# Fitting a nanobody to the strands and loops of an ATP-binding protein

A lone tryptophan sits among the strands of this site on an ATP-binding protein from Actinomycetes, sharing the surface with a methionine, two prolines and an acidic loop. The binder is a nanobody. None of these designs has been made or tested: all structures and binding effects are computed predictions.

Target sequence: MRASAAYDGSESIGEARAVASDFLARVHAESGAAVGPDLGLVLPLVVSELVTNVRKYAPGPYMLELELVHDGLEVSVWDSDPALPAVREHDPTRIGGHGLEIVTAVATSLRMRRESVGKRLTATLPLR

Starting nanobody: QVQLQESGGGLVQPGGSLRLSCAASGSTSNILMQGWYRQPPGKQREWVATIQRDGRPRYADSVKGRFAISRDNAKNTVYLQMNDLKPEDTAVYYCNAMERSRWSWGQGTQVTVSS

Folding the sequences together gives this model.
Amino acid sequence: MRASAAYDGSESIGEARAVASDFLARVHAESGAAVGPDLGLVLPLVVSELVTNVRKYAPGPYMLELELVHDGLEVSVWDSDPALPAVREHDPTRIGGHGLEIVTAVATSLRMRRESVGKRLTATLPLR
Amino acid sequence: QVQLQESGGGLVQPGGSLRLSCAASGSTSNILMQGWYRQPPGKQREWVATIQRDGRPRYADSVKGRFAISRDNAKNTVYLQMNDLKPEDTAVYYCNAMERSRWSWGQGTQVTVSS
């Protein structure tokens, strides 16, 4: 199960939160009672923090992707910024110390990878 | 799947103008937005301009006021009008299309700004 949206950077963060809310409703409907009670609060928060980070540090368009995986729910933001100073660091909290501390506190993992174009930040959230 | 073909590149003097074209074919109804990127010599590809389905443009700061992106829906073609060109604009220019979970790219067209 997957959802995605593309943004040029002018949209409100509320549009990204709406995609997250719709995705979670689909997960709940198909997974039944497998979804934990806190995910309704945590998922929109994580989406907001990741999107805010991209808008602040990576001018240009970006994609939001949500995917149900074996180990939880993956939330990814894929930007088009060639500058990736944080990717070369061994301190991932440094790259997002402005807002990503909340993500690292609630996610089981937060990964950053350089892509052929831009970079991708992926947070994995527990379903329960 | 979308296929993209750029054209219109070439050699131009500083202060000159060029218009790039990007023809889209294939499953074009799936395109969410289109844009232009460029790769200067020895550097990574960078964003230049984007146009949404409704025609709203956005530009990188380095090209605002000099470049204009537009689209002809009847021809499925996106244009980049480049005015007041500078040597720093020398790059391979790539058009792109954003679909759900996919970025599609053309092969690129060379723009060289040199006296």

Each design adds one mutation to the reference, the best design so far. Numbering runs sequentially along each chain, and residues belong to the nanobody unless marked as the target's.

## CDR2 at the acidic loop

Should Gln52→Lys be avoided? No, it boosts predicted binding. Glutamine hydrogen-bonds to target Asp8 and Glu11. Lysine still rests against that aspartate and forms a salt bridge with the glutamate, so complementary charge probably explains the gain. This design becomes the reference.

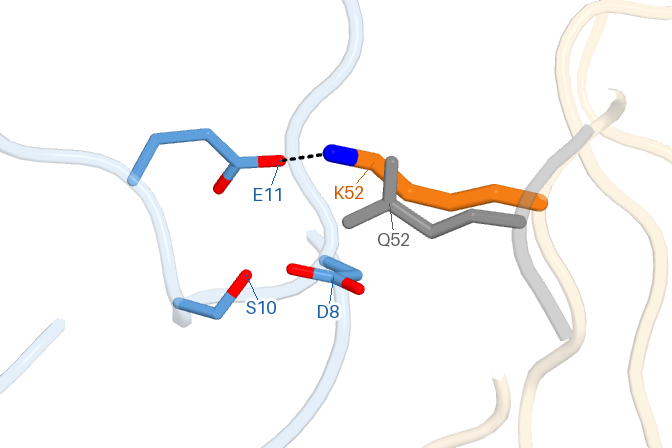
Gln52→Lys, with the old side chain gray, the new one orange, and target Asp8, Ser10 and Glu11 blue. Throughout, dashed lines are the polar contacts of just the one model drawn; some don't hold up in repeat predictions, and the text doesn't count them.

## CDR3 along the strands

Is predicted binding worse or better with Arg100→Pro? Better. Proline gives up arginine's hydrogen bond to the backbone of target Ser4 and only grazes the surface. Next door, however, Ser101 gains hydrogen bonds to target Arg2 and, through its backbone, target Glu65. The rigid ring may hold CDR3 in a useful shape. Pro100 is carried forward.

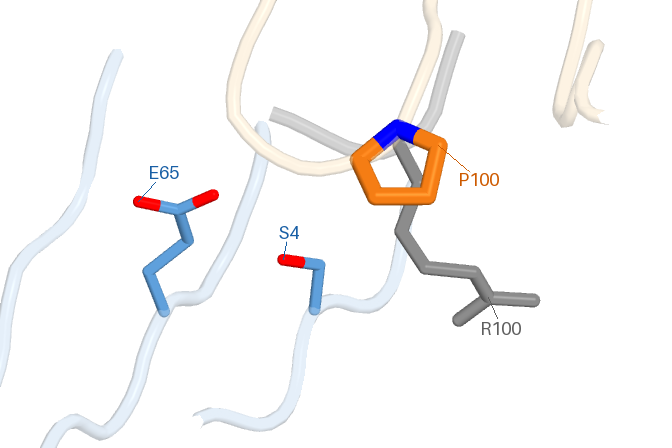
Arg100→Pro beside target Ser4 and Glu65.

Is the Pro100→Lys design a stronger or weaker binder than the reference? Weaker, by prediction. Lysine scarcely reaches target Ser4, Ser101 loses both new hydrogen bonds, and Leu32 leaves target Ala6. Added packing elsewhere apparently cannot compensate.

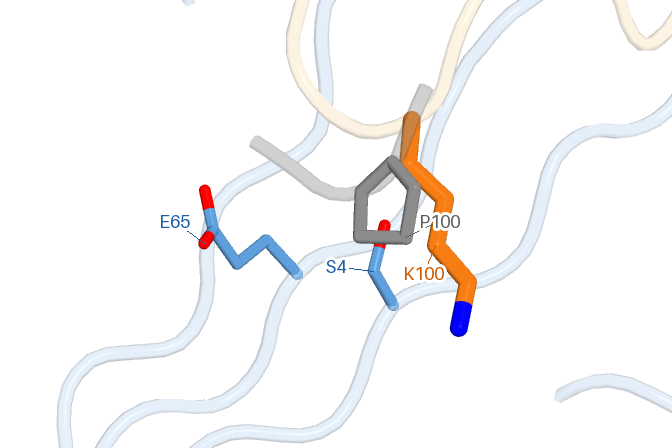
Pro100→Lys with target Ser4 and Glu65.

Does binding rise after Pro100→Tyr? No, it is predicted to fall sharply. Tyrosine lies against target Ser4 and hydrogen-bonds to its backbone, while Ser101 loses its bond to target Arg2. These contacts alone do not explain so large a drop.

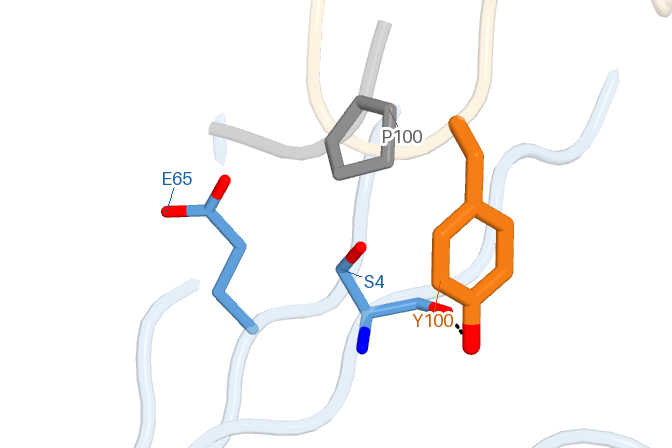
Pro100→Tyr near target Ser4 and Glu65.

Would one expect the Trp103→Met design to bind less well than the reference? No, comparable binding is expected. Methionine keeps the contact with target Trp78 and trades target Ser80 for Met63, though a few contacts elsewhere lapse. A flexible hydrophobic chain seems able to stand in for the ring. With no clear gain, Trp103 stays.

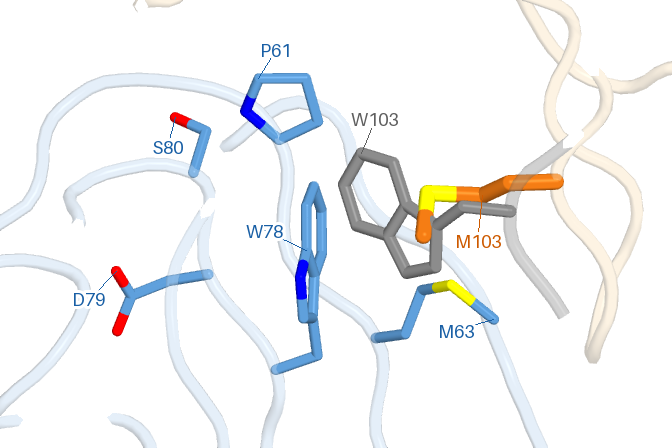
Trp103→Met among target Pro61, Met63, Trp78 and Ser80.

Should Ser101→Thr be avoided? Yes, modelled binding drops. Serine's hydrogen bonds to target Arg2 and Glu65, including the one from its backbone, give way to glancing contacts. Threonine branches close to the main chain, which may prevent a snug approach to the strand.

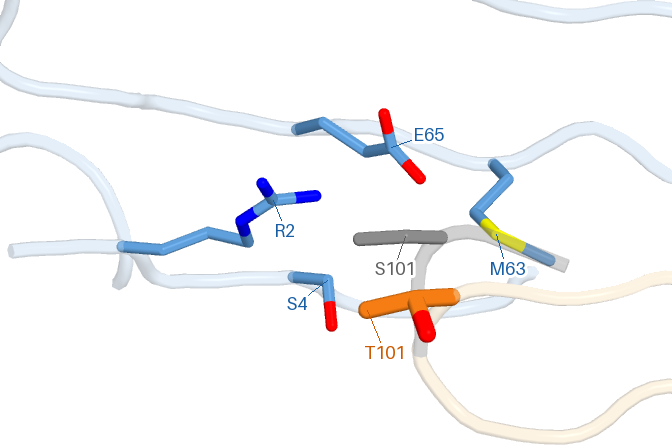
Ser101→Thr with target Arg2, Ser4, Met63 and Glu65.

## CDR2 and CDR3 across the site

Is binding worse or better with Arg58→Trp? Far worse, the prediction says. Tryptophan still touches target Asp8 and reaches target Gly60 and Pro61, but arginine's hydrogen bond to the aspartate's backbone disappears, and Met98 parts from target Ala6. The broad ring may be awkward to accommodate between these loops.

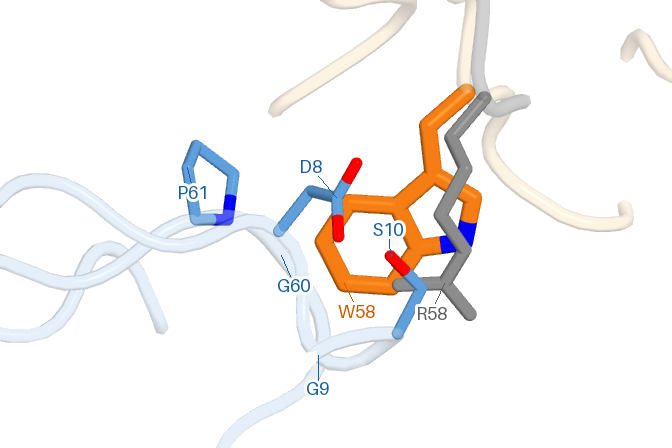
Arg58→Trp with target Asp8, Gly60 and Pro61.

Is the Lys52→Leu design stronger or weaker than the reference? Its computed binding is much weaker. In the reference, lysine forms salt bridges with both Asp8 and Glu11 of the target. Leucine merely leans on the aspartate, presumably leaving the acids short of a partner.

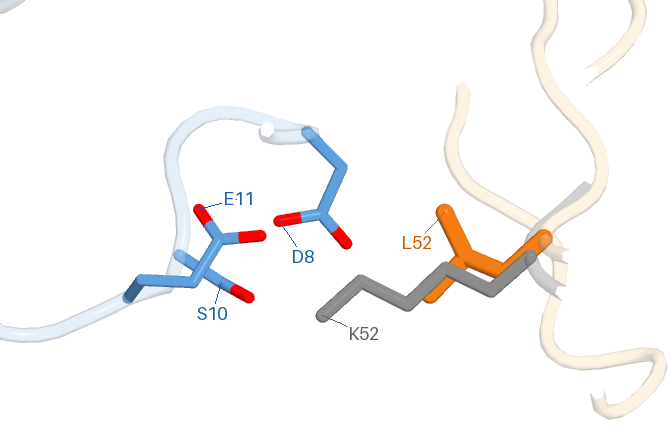
Lys52→Leu beside target Asp8, Ser10 and Glu11.

Does predicted binding rise after Pro100→Met? No, it falls. Methionine makes fuller contact with target Ser4, and Ser101 gains a hydrogen bond there. Yet Ser101 loses its bond to target Arg2 and its backbone bond to target Glu65, again suggesting that proline helps position its neighbor.

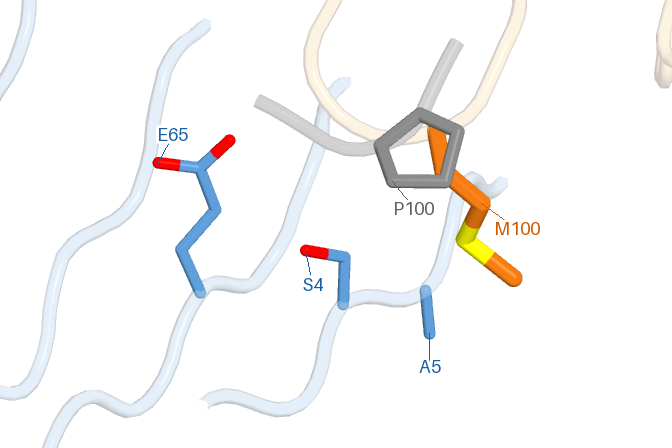
Pro100→Met with target Ser4, Ala5 and Glu65.

Would one anticipate poorer binding from Lys52→Tyr? Yes, far weaker binding is anticipated. This design yields no reliable model of the complex, so its contacts are unknown. Tyrosine cannot supply lysine's positive charge, a plausible cause that also fits the leucine result.

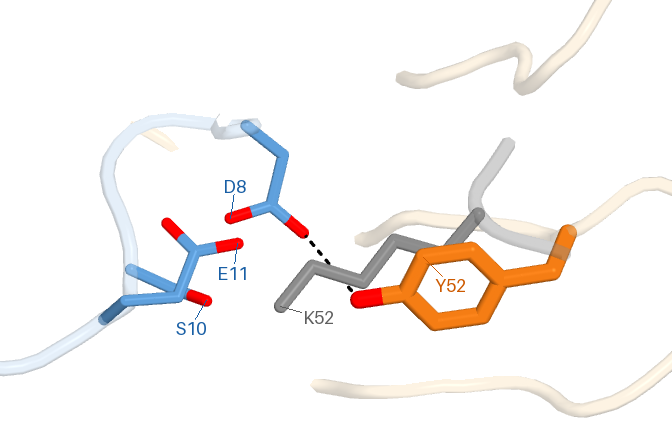
Lys52→Tyr, with target Asp8, Ser10 and Glu11 drawn.

Should Ser101→Met be avoided? Not necessarily; it is predicted to be neutral. Methionine replaces serine's side-chain hydrogen bonds with packing against target Arg2 and Glu65, and keeps the backbone bond to that glutamate. The hydroxyl therefore looks dispensable. The reference is unchanged.

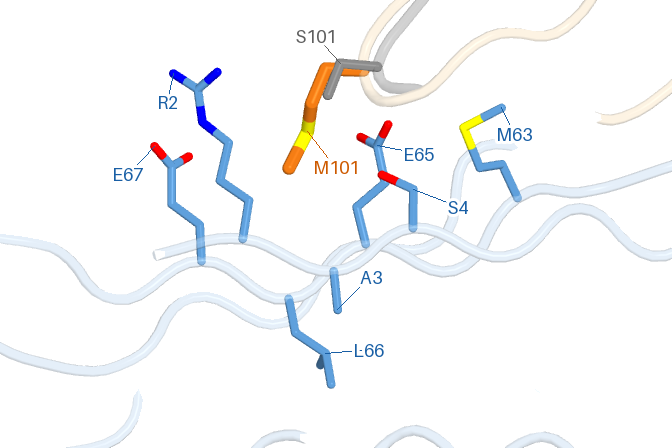
Ser101→Met among target Arg2, Ser4, Met63 and Glu65.

## CDR1 where strand meets loop

Is modelled binding worse or better with Met33→Trp? Much worse. Both side chains lie along target Ala6, Tyr7 and Asp8, and tryptophan adds target Pro61. Despite other new contacts, Leu32 loses target Ala6 and Ser101 loses its backbone bond to target Glu65. The extra bulk may shift how the nanobody sits.

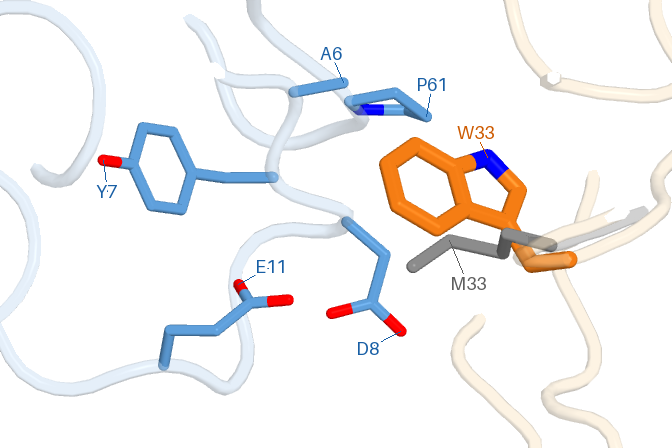
Met33→Trp with target Ala6, Tyr7, Asp8 and Pro61, the old binder laid onto the new pose.

## Around target Glu65, Ser4 and Asp8

Is the Ser101→Gly design a stronger or weaker binder than the reference? Stronger, by prediction. Glycine drops the side-chain bonds but retains the backbone bond to target Glu65. Trp103 gains contact with target Met63, while Tyr37 leaves target Ser80. Removing the side chain may let CDR3 settle more comfortably onto the strands. This design becomes the reference.

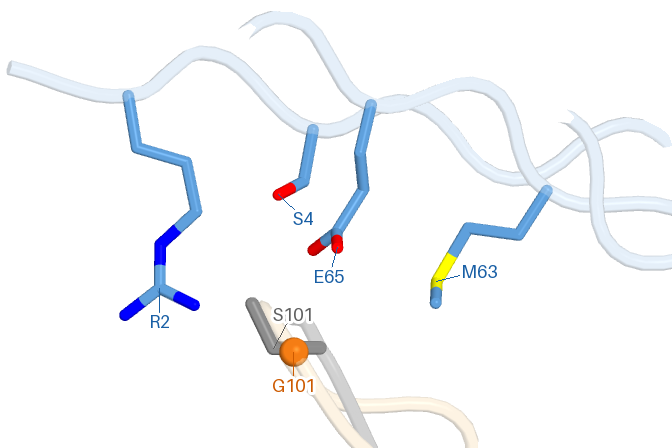
Ser101→Gly with target Arg2, Ser4, Met63 and Glu65.

Does binding rise after Arg58→Met? No, computed binding stays about flat. Arginine now touches target Ser10 and forms a salt bridge with target Asp8; methionine only packs against the aspartate. Lys52's bridge to that aspartate and Gln44's hydrogen bond to target Arg114 also go, while Tyr37 gains one to target Ser80. Charge at position 58 appears optional, but Arg58 stays.

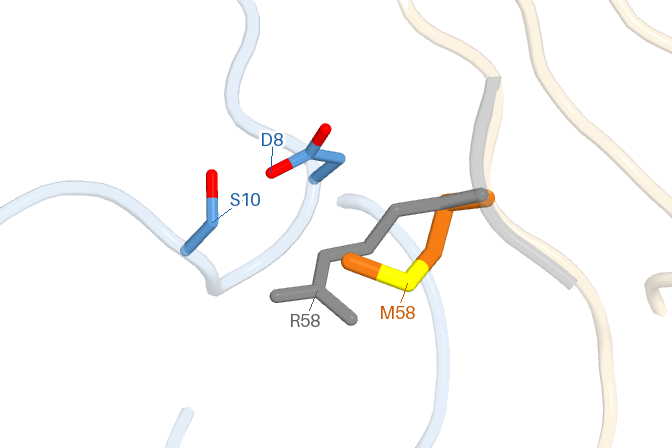
Arg58→Met beside target Asp8 and Ser10.

Would one expect the Pro100→Leu design to bind less well? Yes, much weaker binding is expected. Leucine extends proline's contact with target Ser4 to target Ala5, but Leu32 loses target Ser4 and Ala6, and Gln44 loses its bond to target Arg114. New packing elsewhere suggests a rearranged, less favorable fit.

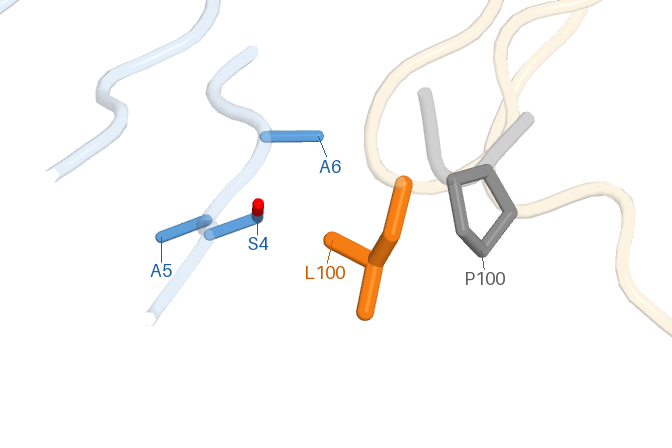
Pro100→Leu with target Ser4, Ala5 and Ala6, the old binder laid onto the new pose.

Should Arg58→Lys be avoided? Not necessarily; predicted binding hardly changes. Lysine exchanges the salt bridge with target Asp8 for a hydrogen bond to that residue's backbone, and Tyr37 gains a bond to target Ser80. As with methionine, a slender, flexible chain seems sufficient. The reference keeps arginine.

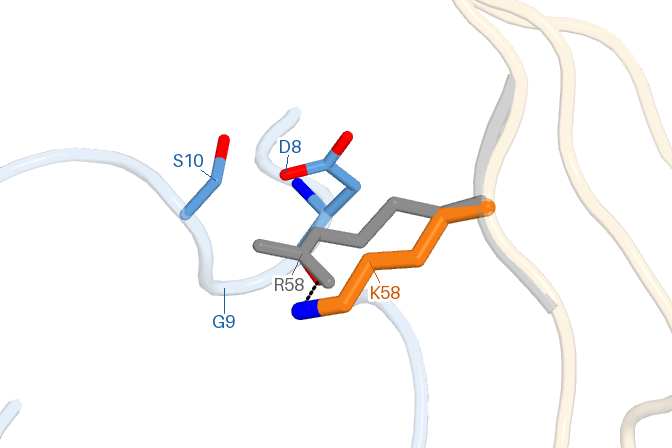
Arg58→Lys near target Asp8, Gly9 and Ser10.

## The whole interface

The best design combines Gln52→Lys, Arg100→Pro and Ser101→Gly. It is predicted to bind far better than the starting nanobody, and its interface is modelled with confidence.

Final nanobody: QVQLQESGGGLVQPGGSLRLSCAASGSTSNILMQGWYRQPPGKQREWVATIKRDGRPRYADSVKGRFAISRDNAKNTVYLQMNDLKPEDTAVYYCNAMEPGRWSWGQGTQVTVSS

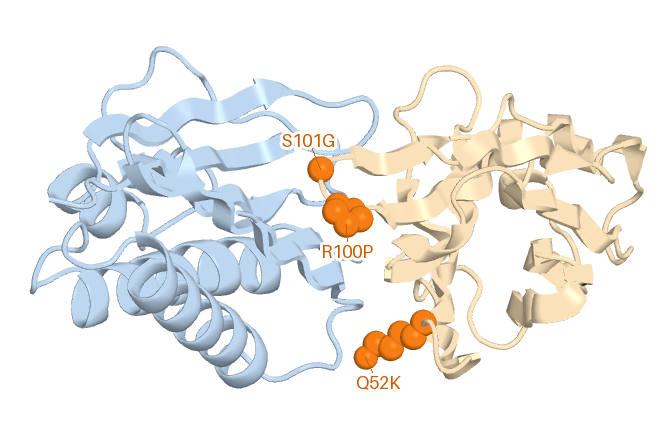
The final complex, with the target pale blue, the nanobody pale orange and the mutated side chains as orange spheres.

At the acidic loop, the predictions favor lysine at position 52, facing target Asp8 and Glu11, over glutamine and especially over leucine or tyrosine. Position 58 accepts arginine, lysine or methionine, but tryptophan is costly.

Across the strands, the favored design relies on hydrophobic packing. Leu32, Met33 and Met98 gather around target Ala6, and Trp103 covers target Met63 and Trp78, a job methionine does about as well. Framework residues extend the surface, with Trp47 on target Pro61 and Trp105 on target Val117.

In CDR3, the predictions favor proline at 100 and glycine at 101, with a backbone hydrogen bond to target Glu65. They argue against larger side chains at 100, threonine at 101 and, in CDR1, tryptophan at 33. On these strands, the shape of the binder's loops appears to matter more than adding side-chain contact.